Variants of a minibinder against a Paenibacillus Sel1 repeat protein

The starting design was an 81-residue helical minibinder that lay against a Sel1 repeat family protein from Paenibacillus, mainly along the binder's second helix. All structures and binding effects described here were predicted by computation, not measured.

Target sequence: MNNDLEQIAERLESRQTLQALMPKKAWDADLDGRIAKLPPSARPAHIALKAGLHLLNESLAASHSYSQEIEDDPTGCYWHGIMHRMEGDFSNANYWFHIAGSHPAMQKLQDRAADWVRNSTILNDVPDGAVRDGLAAIARQTRWNPSAFTSLVSLQESGKISEETRSALEYVQHLELTELFSHTRHAARDWME

Starting binder: MFGGLSEEDQQRRKDVMARLKHPTDADKRAFGEFIGEMAALAVALEKAEDAEAPQAELDAIKARMHEALERFLARMRELAQ

This is the structural model for those sequences.
Amino acid sequence: MNNDLEQIAERLESRQTLQALMPKKAWDADLDGRIAKLPPSARPAHIALKAGLHLLNESLAASHSYSQEIEDDPTGCYWHGIMHRMEGDFSNANYWFHIAGSHPAMQKLQDRAADWVRNSTILNDVPDGAVRDGLAAIARQTRWNPSAFTSLVSLQESGKISEETRSALEYVQHLELTELFSHTRHAARDWME
Amino acid sequence: MFGGLSEEDQQRRKDVMARLKHPTDADKRAFGEFIGEMAALAVALEKAEDAEAPQAELDAIKARMHEALERFLARMRELAQ
């Protein structure tokens, strides 16, 4: 039982590519079925972990089905917001980020993202424009701003962006997914006990 | 992100937020759109401030923030009827 959850997480961690900003299909076609076979639970922390596992697998509909069950759980709301951002429903994403509030994962995300922006050459490779300005703002802000980041992602949908710009946004998203997943997994550590 | 709004407008926003205890889907969309507009304008305002832009440019950005609030409040009044 613990082996199945750990094997799923290990598979997701073995990924050599970043999650897409707007994925079109699941990354690993078998994972949705494996996640569905984990023991059922009504506990919000366990449901949030299922939402997170599906979203790391870029399986938007499956992730959504779990986050909808826990609309008053801040961690579930955060996954819910990211799912809507990934599907291009930016208004709904902003709503769920607001309901999630000042989530504990956001402070660690902010620290890592700001450090990365300050210490990399990322801005040199990103063309002048709103996305470059938004990335620079990450290094200056004191708190993670999920709606500001969502605004940057929305520019991908409205026009063609450079590979460098997409990669930078995907990396910041990767930091977000990593910190939220770490939080979610810790909160669900009693699952299958 | 709401620092560009006057103190009066910040209070008006807070008063409406208290009314969203049980939001409909339309309420969620209206609020999400407003939040997205304000987030983008906050980035623009900070950039202009960092560049020491003329006061007229800062005021124009703040006026757009006020306009976004007015659109949001008008939409919320419509949805309440």
């Amino acid at each position: 039982m613990n082996n199945d959850l750990e094997q799923i997480a290990e598979r997701l961690e073995s990924r050599q590519t970043l999650q897409a900003l707007m994925p079109k299909k699941a990354w690993d076609a078998d994972l949705d079925g494996r996640i569905a076979k984990l023991p059922p639970s009504a506990r919000p922390a366990h449901i949030a972990l299922k939402a997170g596992l599906h979203l790391l697998n870029e399986s938007l509909a499956a992730s959504h089905s779990y986050s909808q069950e826990i609309e008053d759980d801040p961690t579930g709301c955060y996954w819910h917001g990211i799912m809507h951002r990934m599907e291009g429903d930016f208004s709904n994403a902003n709503y769920w980020f607001h309901i999630a509030g000042s989530h504990p994962a956001m402070q660690k995300l902010q620290d890592r993202a700001a450090d990365w922006v300050r210490n990399s050459t990322i801005l040199n490779d990103v063309p002048d424009g709103a996305v470059r300005d938004g990335l620079a703002a990450i290094a200056r802000q004191t708190r993670w701003n999920p709606s500001a980041f969502t605004s940057l992602v929305s520019l991908q949908e409205s026009g063609k962006i450079s590979e460098e710009t997409r990669s930078a946004l995907e990396y910041v998203q990767h930091l977000e997914l990593t910190e939220l997943f770490s939080h979610t997994r810790h909160a669900a550590r009693d699952w299958m006990e | 992100m709401f620092g560009g709004l006057s103190e009066e407008d910040q209070q008006r926003r807070k008063d409406v937020m208290a009314r969203l205890k049980h939001p409909t889907d339309a309420d969620k969309r209206a609020f999400g759109e407003f939040i997205g507009e304000m987030a983008a304008l906050a980035v623009a305002l900070e950039k202009a401030e960092d560049a020491e832009a003329p006061q007229a440019e800062l005021d124009a950005i703040k006026a757009r923030m006020h306009e976004a609030l007015e659109r949001f409040l008008a939409r919320m009044r419509e949805l309440a009827q």

On binder helix 2, K28, F31 and I35 rested against target Y95, H98 and N94 respectively, and the G32 backbone hydrogen-bonded to N94. Farther along, A39 met target S147 and A148, while K47 and D50 formed salt bridges with target D133 and R140. M17 of helix 1 touched target H98, and loop residue P23 touched target Y95. Each mutant was made from the best binder so far, called the parent, and compared with it.

F31Y with G36Y gave a much poorer predicted binder. F31 had lain against target H98, and G36 had only grazed target N94. The mutant could not be placed reliably, so its contacts were unknown. A tyrosine ring replacing glycine may have crowded the interface, though neither edit was isolated.

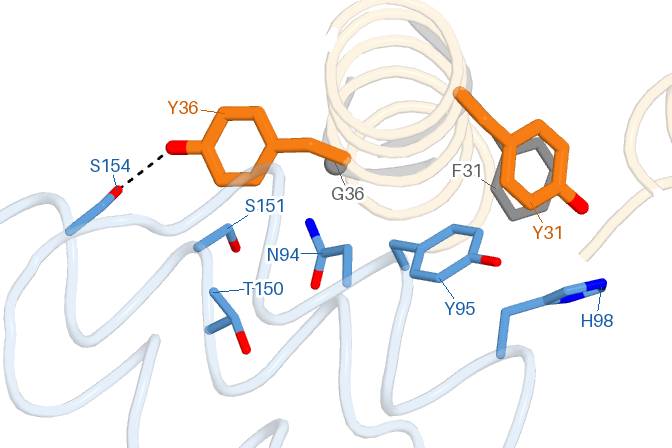
F31Y and G36Y near target N94, Y95 and H98, with old side chains gray, new ones orange and target residues blue. Each close-up shows one of several predicted models, with close polar atoms joined by dashes; only those that persist from model to model count as bonds in the text.

With A39G and L58K, predicted affinity decreased sharply. A39G removed the methyl group that met target S147 and A148, while L58, on helix 3, had made no lasting target contact. No dependable pose emerged. Lost packing or a less stable fold could have been responsible.

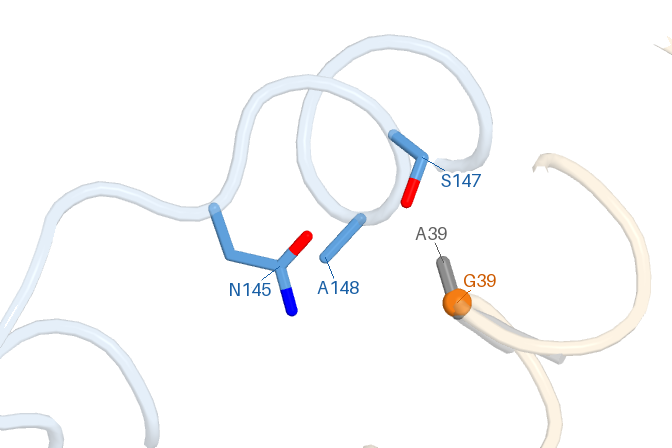
A39G beside target N145, S147 and A148.

K28G and F31M together greatly reduced predicted binding. They removed the side chain lying on target Y95 and the ring lying on target H98, and the binder's position became uncertain. Glycine may also have loosened helix 2.

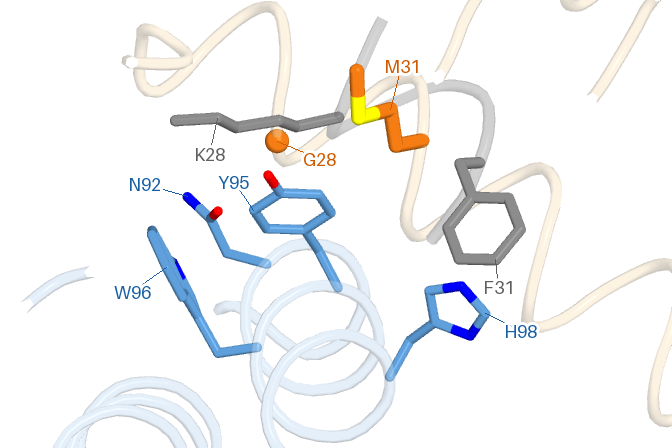
K28G and F31M near target Y95 and H98.

K47E with D50Q made a much better predicted binder. Near the end of helix 2, K47 had paired with target D133; E47 instead lay against target R140 and formed a salt bridge with it. Q50 only brushed that arginine, formerly the partner of D50. Glutamate at 47 may have offered R140 a better-placed negative charge, although the edits were not separated. Binder P23 lost its contact with target Y95, as did A39 with target A148. This mutant became the parent.

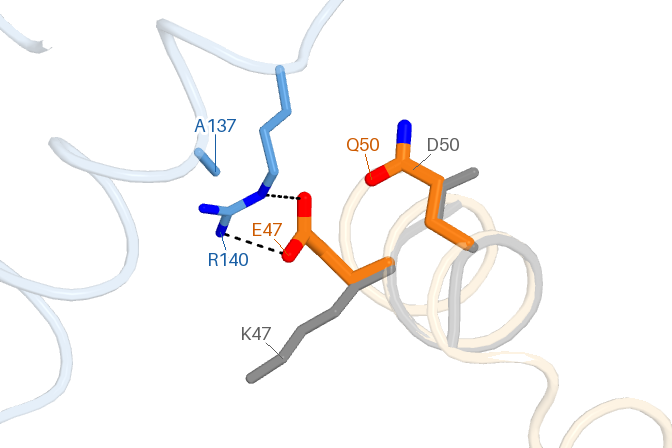
K47E and D50Q near target A137 and R140, with the old binder laid onto the new pose.

Predicted affinity decreased with E33Y and E47Y. Binder position 33 skimmed target S91 with either side chain. Y47 still leaned on target R140 but, being uncharged, lost the salt bridge, a plausible source of the decline. The parent was kept.

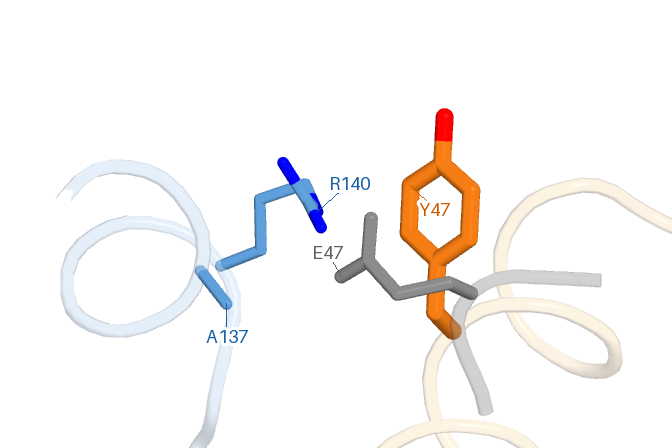
E47Y beside target A137 and R140.

The mutant carrying E33D and G36S was a far poorer predicted binder. The original helix 2 residues had only marginal contacts, with target S91 and N94 respectively, and no trustworthy pose was available to explain the loss.

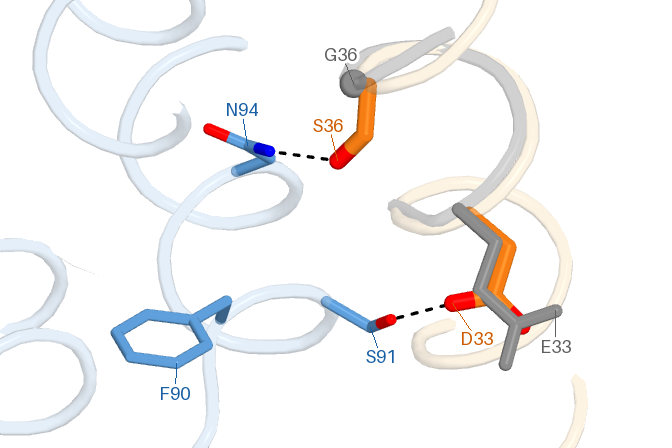
G36S and E33D near target F90, S91 and N94.

R29K left predicted binding essentially unchanged. On helix 2, R29 had hydrogen-bonded to target S91, which the lysine scarcely reached. That bond therefore seemed dispensable, at least while the positive charge remained. The edit was not carried forward.

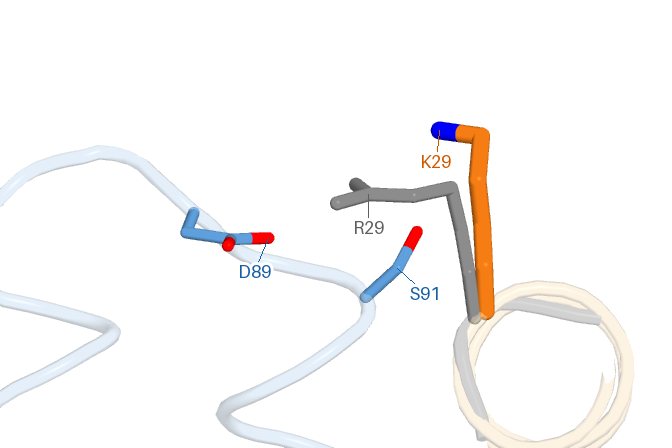
R29K near target D89 and S91.

Combining A39L with E47Q decreased predicted affinity steeply. Leucine added bulk where alanine had fitted against target S147, and glutamine removed the charge that paired with target R140. Either could have hurt, and the mutant had no reliable placement to distinguish them.

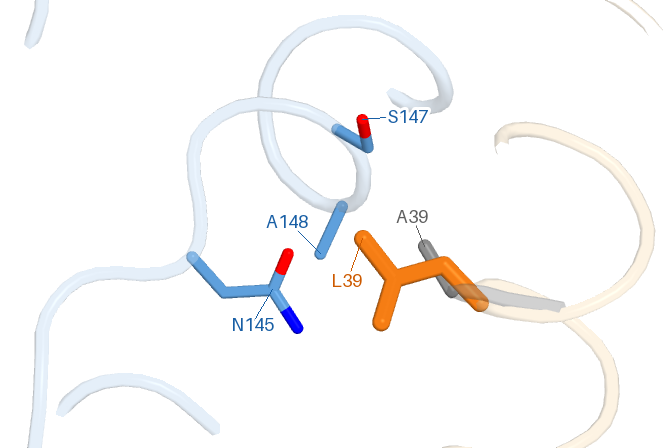
A39L beside target N145, S147 and A148.

Predicted binding was strongly reduced by I35S with E47D. The shorter D47 retained the salt bridge to target R140 but no longer packed against it. In the middle of helix 2, I35 had covered target N94 and H98, whereas serine only grazed N94 and S147. Both edits thus gave up packing, which suggested that keeping the charge pair was not enough.

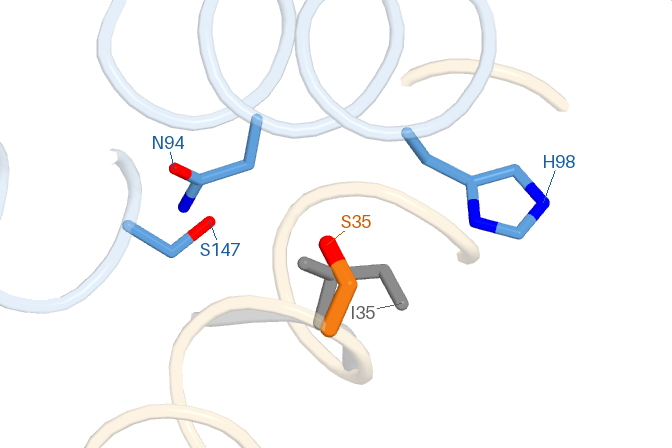
I35S near target N94, H98 and S147.

R29M alone produced a much poorer predicted binder. Methionine lost the hydrogen bond to target S91 and hardly touched it. Since lysine had done the same without penalty, the contacts did not explain the difference; positive charge or polarity may have been what mattered.

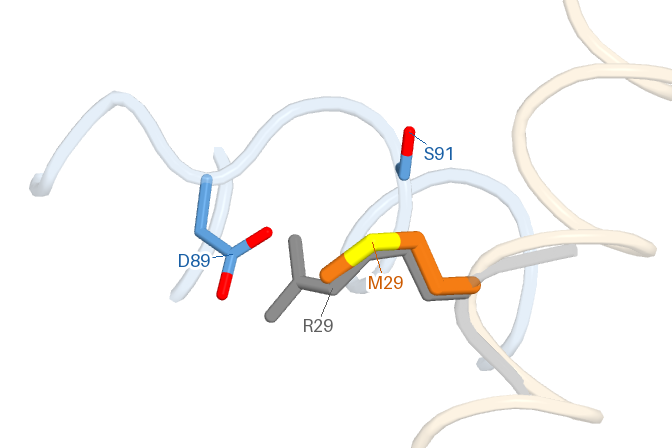
R29M near target D89 and S91.

G36L caused a large decrease in predicted affinity. Glycine had sat just within reach of target N94, and with leucine there the binder found no convincing pose. This single edit suggested that helix 2 passed too close to the target to fit a bulky side chain here.

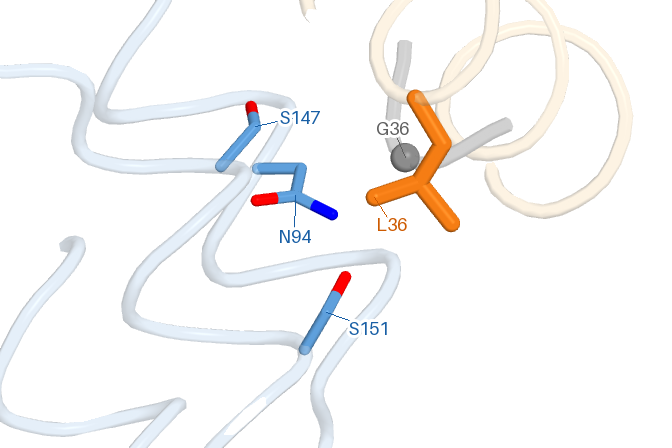
G36L near target N94, S147 and S151.

With E33T and G36A, predicted binding was greatly reduced. T33 skimmed target S91 as glutamate had, and A36 brushed target S147 as well as N94. Binder R29 gained packing against S91, but A39 came away from S147. Even a methyl group at 36 may have nudged the helix off the surface, though E33T could have contributed.

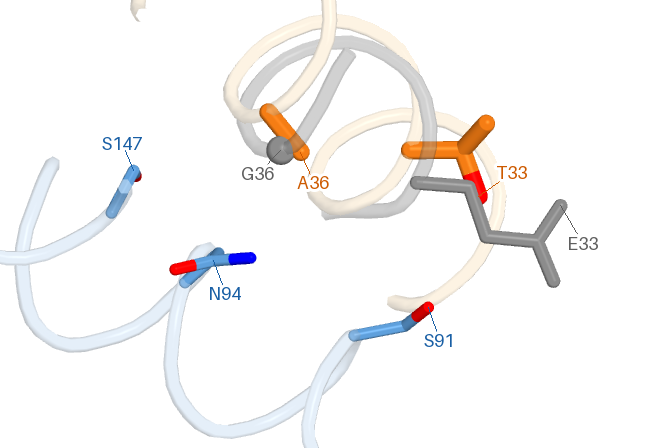
G36A and E33T near target S91, N94 and S147.

K28S, R29K and Q50I together yielded a far poorer predicted binder. The contacts offered little explanation: S28 still met target Y95, K29 kept the hydrogen bond to target S91, and I50 grazed target R140 as Q50 had. Because R29K alone had been neutral, the other edits, or the combination, seemed the likelier cause.

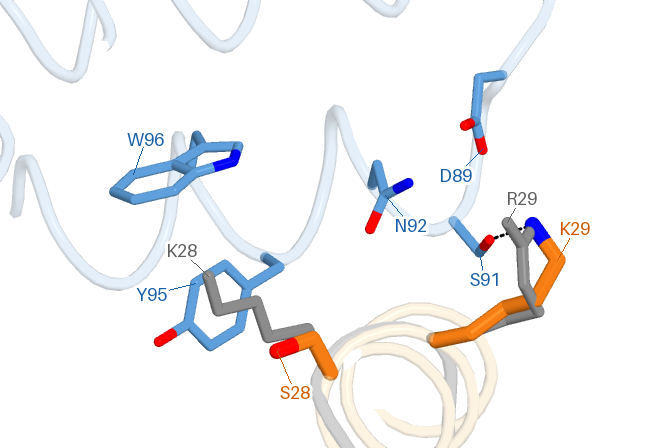
K28S and R29K near target D89, S91 and Y95.

F31V increased predicted affinity. Phenylalanine had contacted both target Y95 and H98, while valine kept only Y95, and R13 of binder helix 1 gained a hydrogen bond to H98. The smaller hydrophobic side chain may have given helix 1 better access to the histidine. This mutant became the parent.

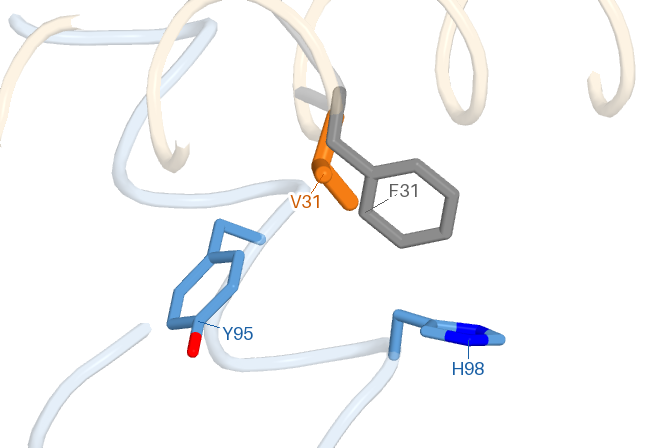
F31V beside target Y95 and H98.

Adding R13F, R29K and E33D improved predicted binding. F13 packed against target H98 in place of the arginine's hydrogen bond, a reasonable pairing of two flat rings. D33 formed a hydrogen bond to target S91, which E33 had only brushed. Position 29, by then in faint contact with S91, stayed that way as lysine. Either new interaction could have helped, and all three edits were kept.

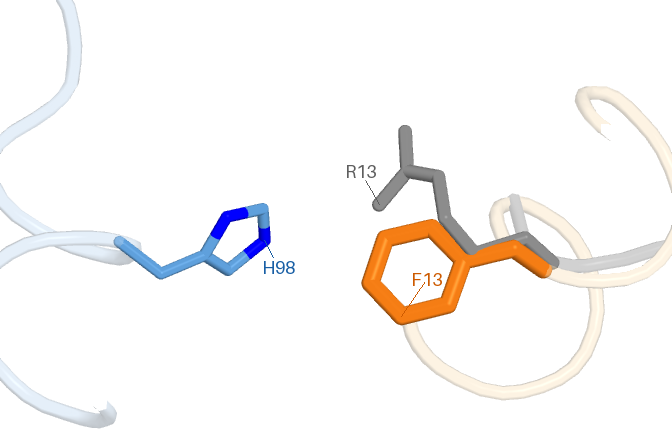
R13F beside target H98.

The best design overall carried R13F, R29K, F31V, E33D, K47E and D50Q. It was a much better predicted binder than the start, with a confidently modelled interface.

Final binder: MFGGLSEEDQQRFKDVMARLKHPTDADKKAVGDFIGEMAALAVALEEAEQAEAPQAELDAIKARMHEALERFLARMRELAQ

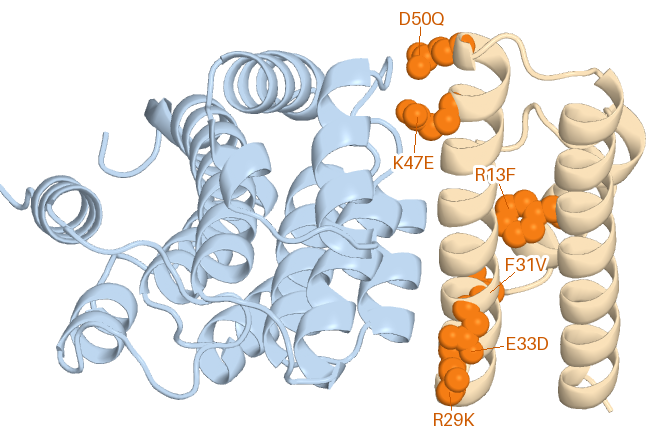
The final complex, with the target pale blue, the binder pale orange and side chains that differ from the start as orange spheres.

Around target N94, Y95 and H98, the predictions favored packing by nonpolar groups: valine at binder position 31, isoleucine at 35, the long stem of K28 and, as part of a combined change, phenylalanine at 13. Hydrogen bonds from the G32 backbone to target N94 and from D33 to target S91 bordered this patch, and position 29 did best with a positive side chain. Near target S147, the predictions favored small residues, glycine at 36 and alanine at 39.

At target R140, they favored binder E47 for the salt bridge, together with Q50, which hydrogen-bonded to the arginine's backbone in the final model. Binder E46, never varied, lay against target Q141 and hydrogen-bonded to T142. The clearest things to avoid were bulk at 36 and methionine at 29. Shortening K28 or I35, resizing A39 and neutralizing E47 also accompanied reduced predicted binding, although each was tried only alongside other edits.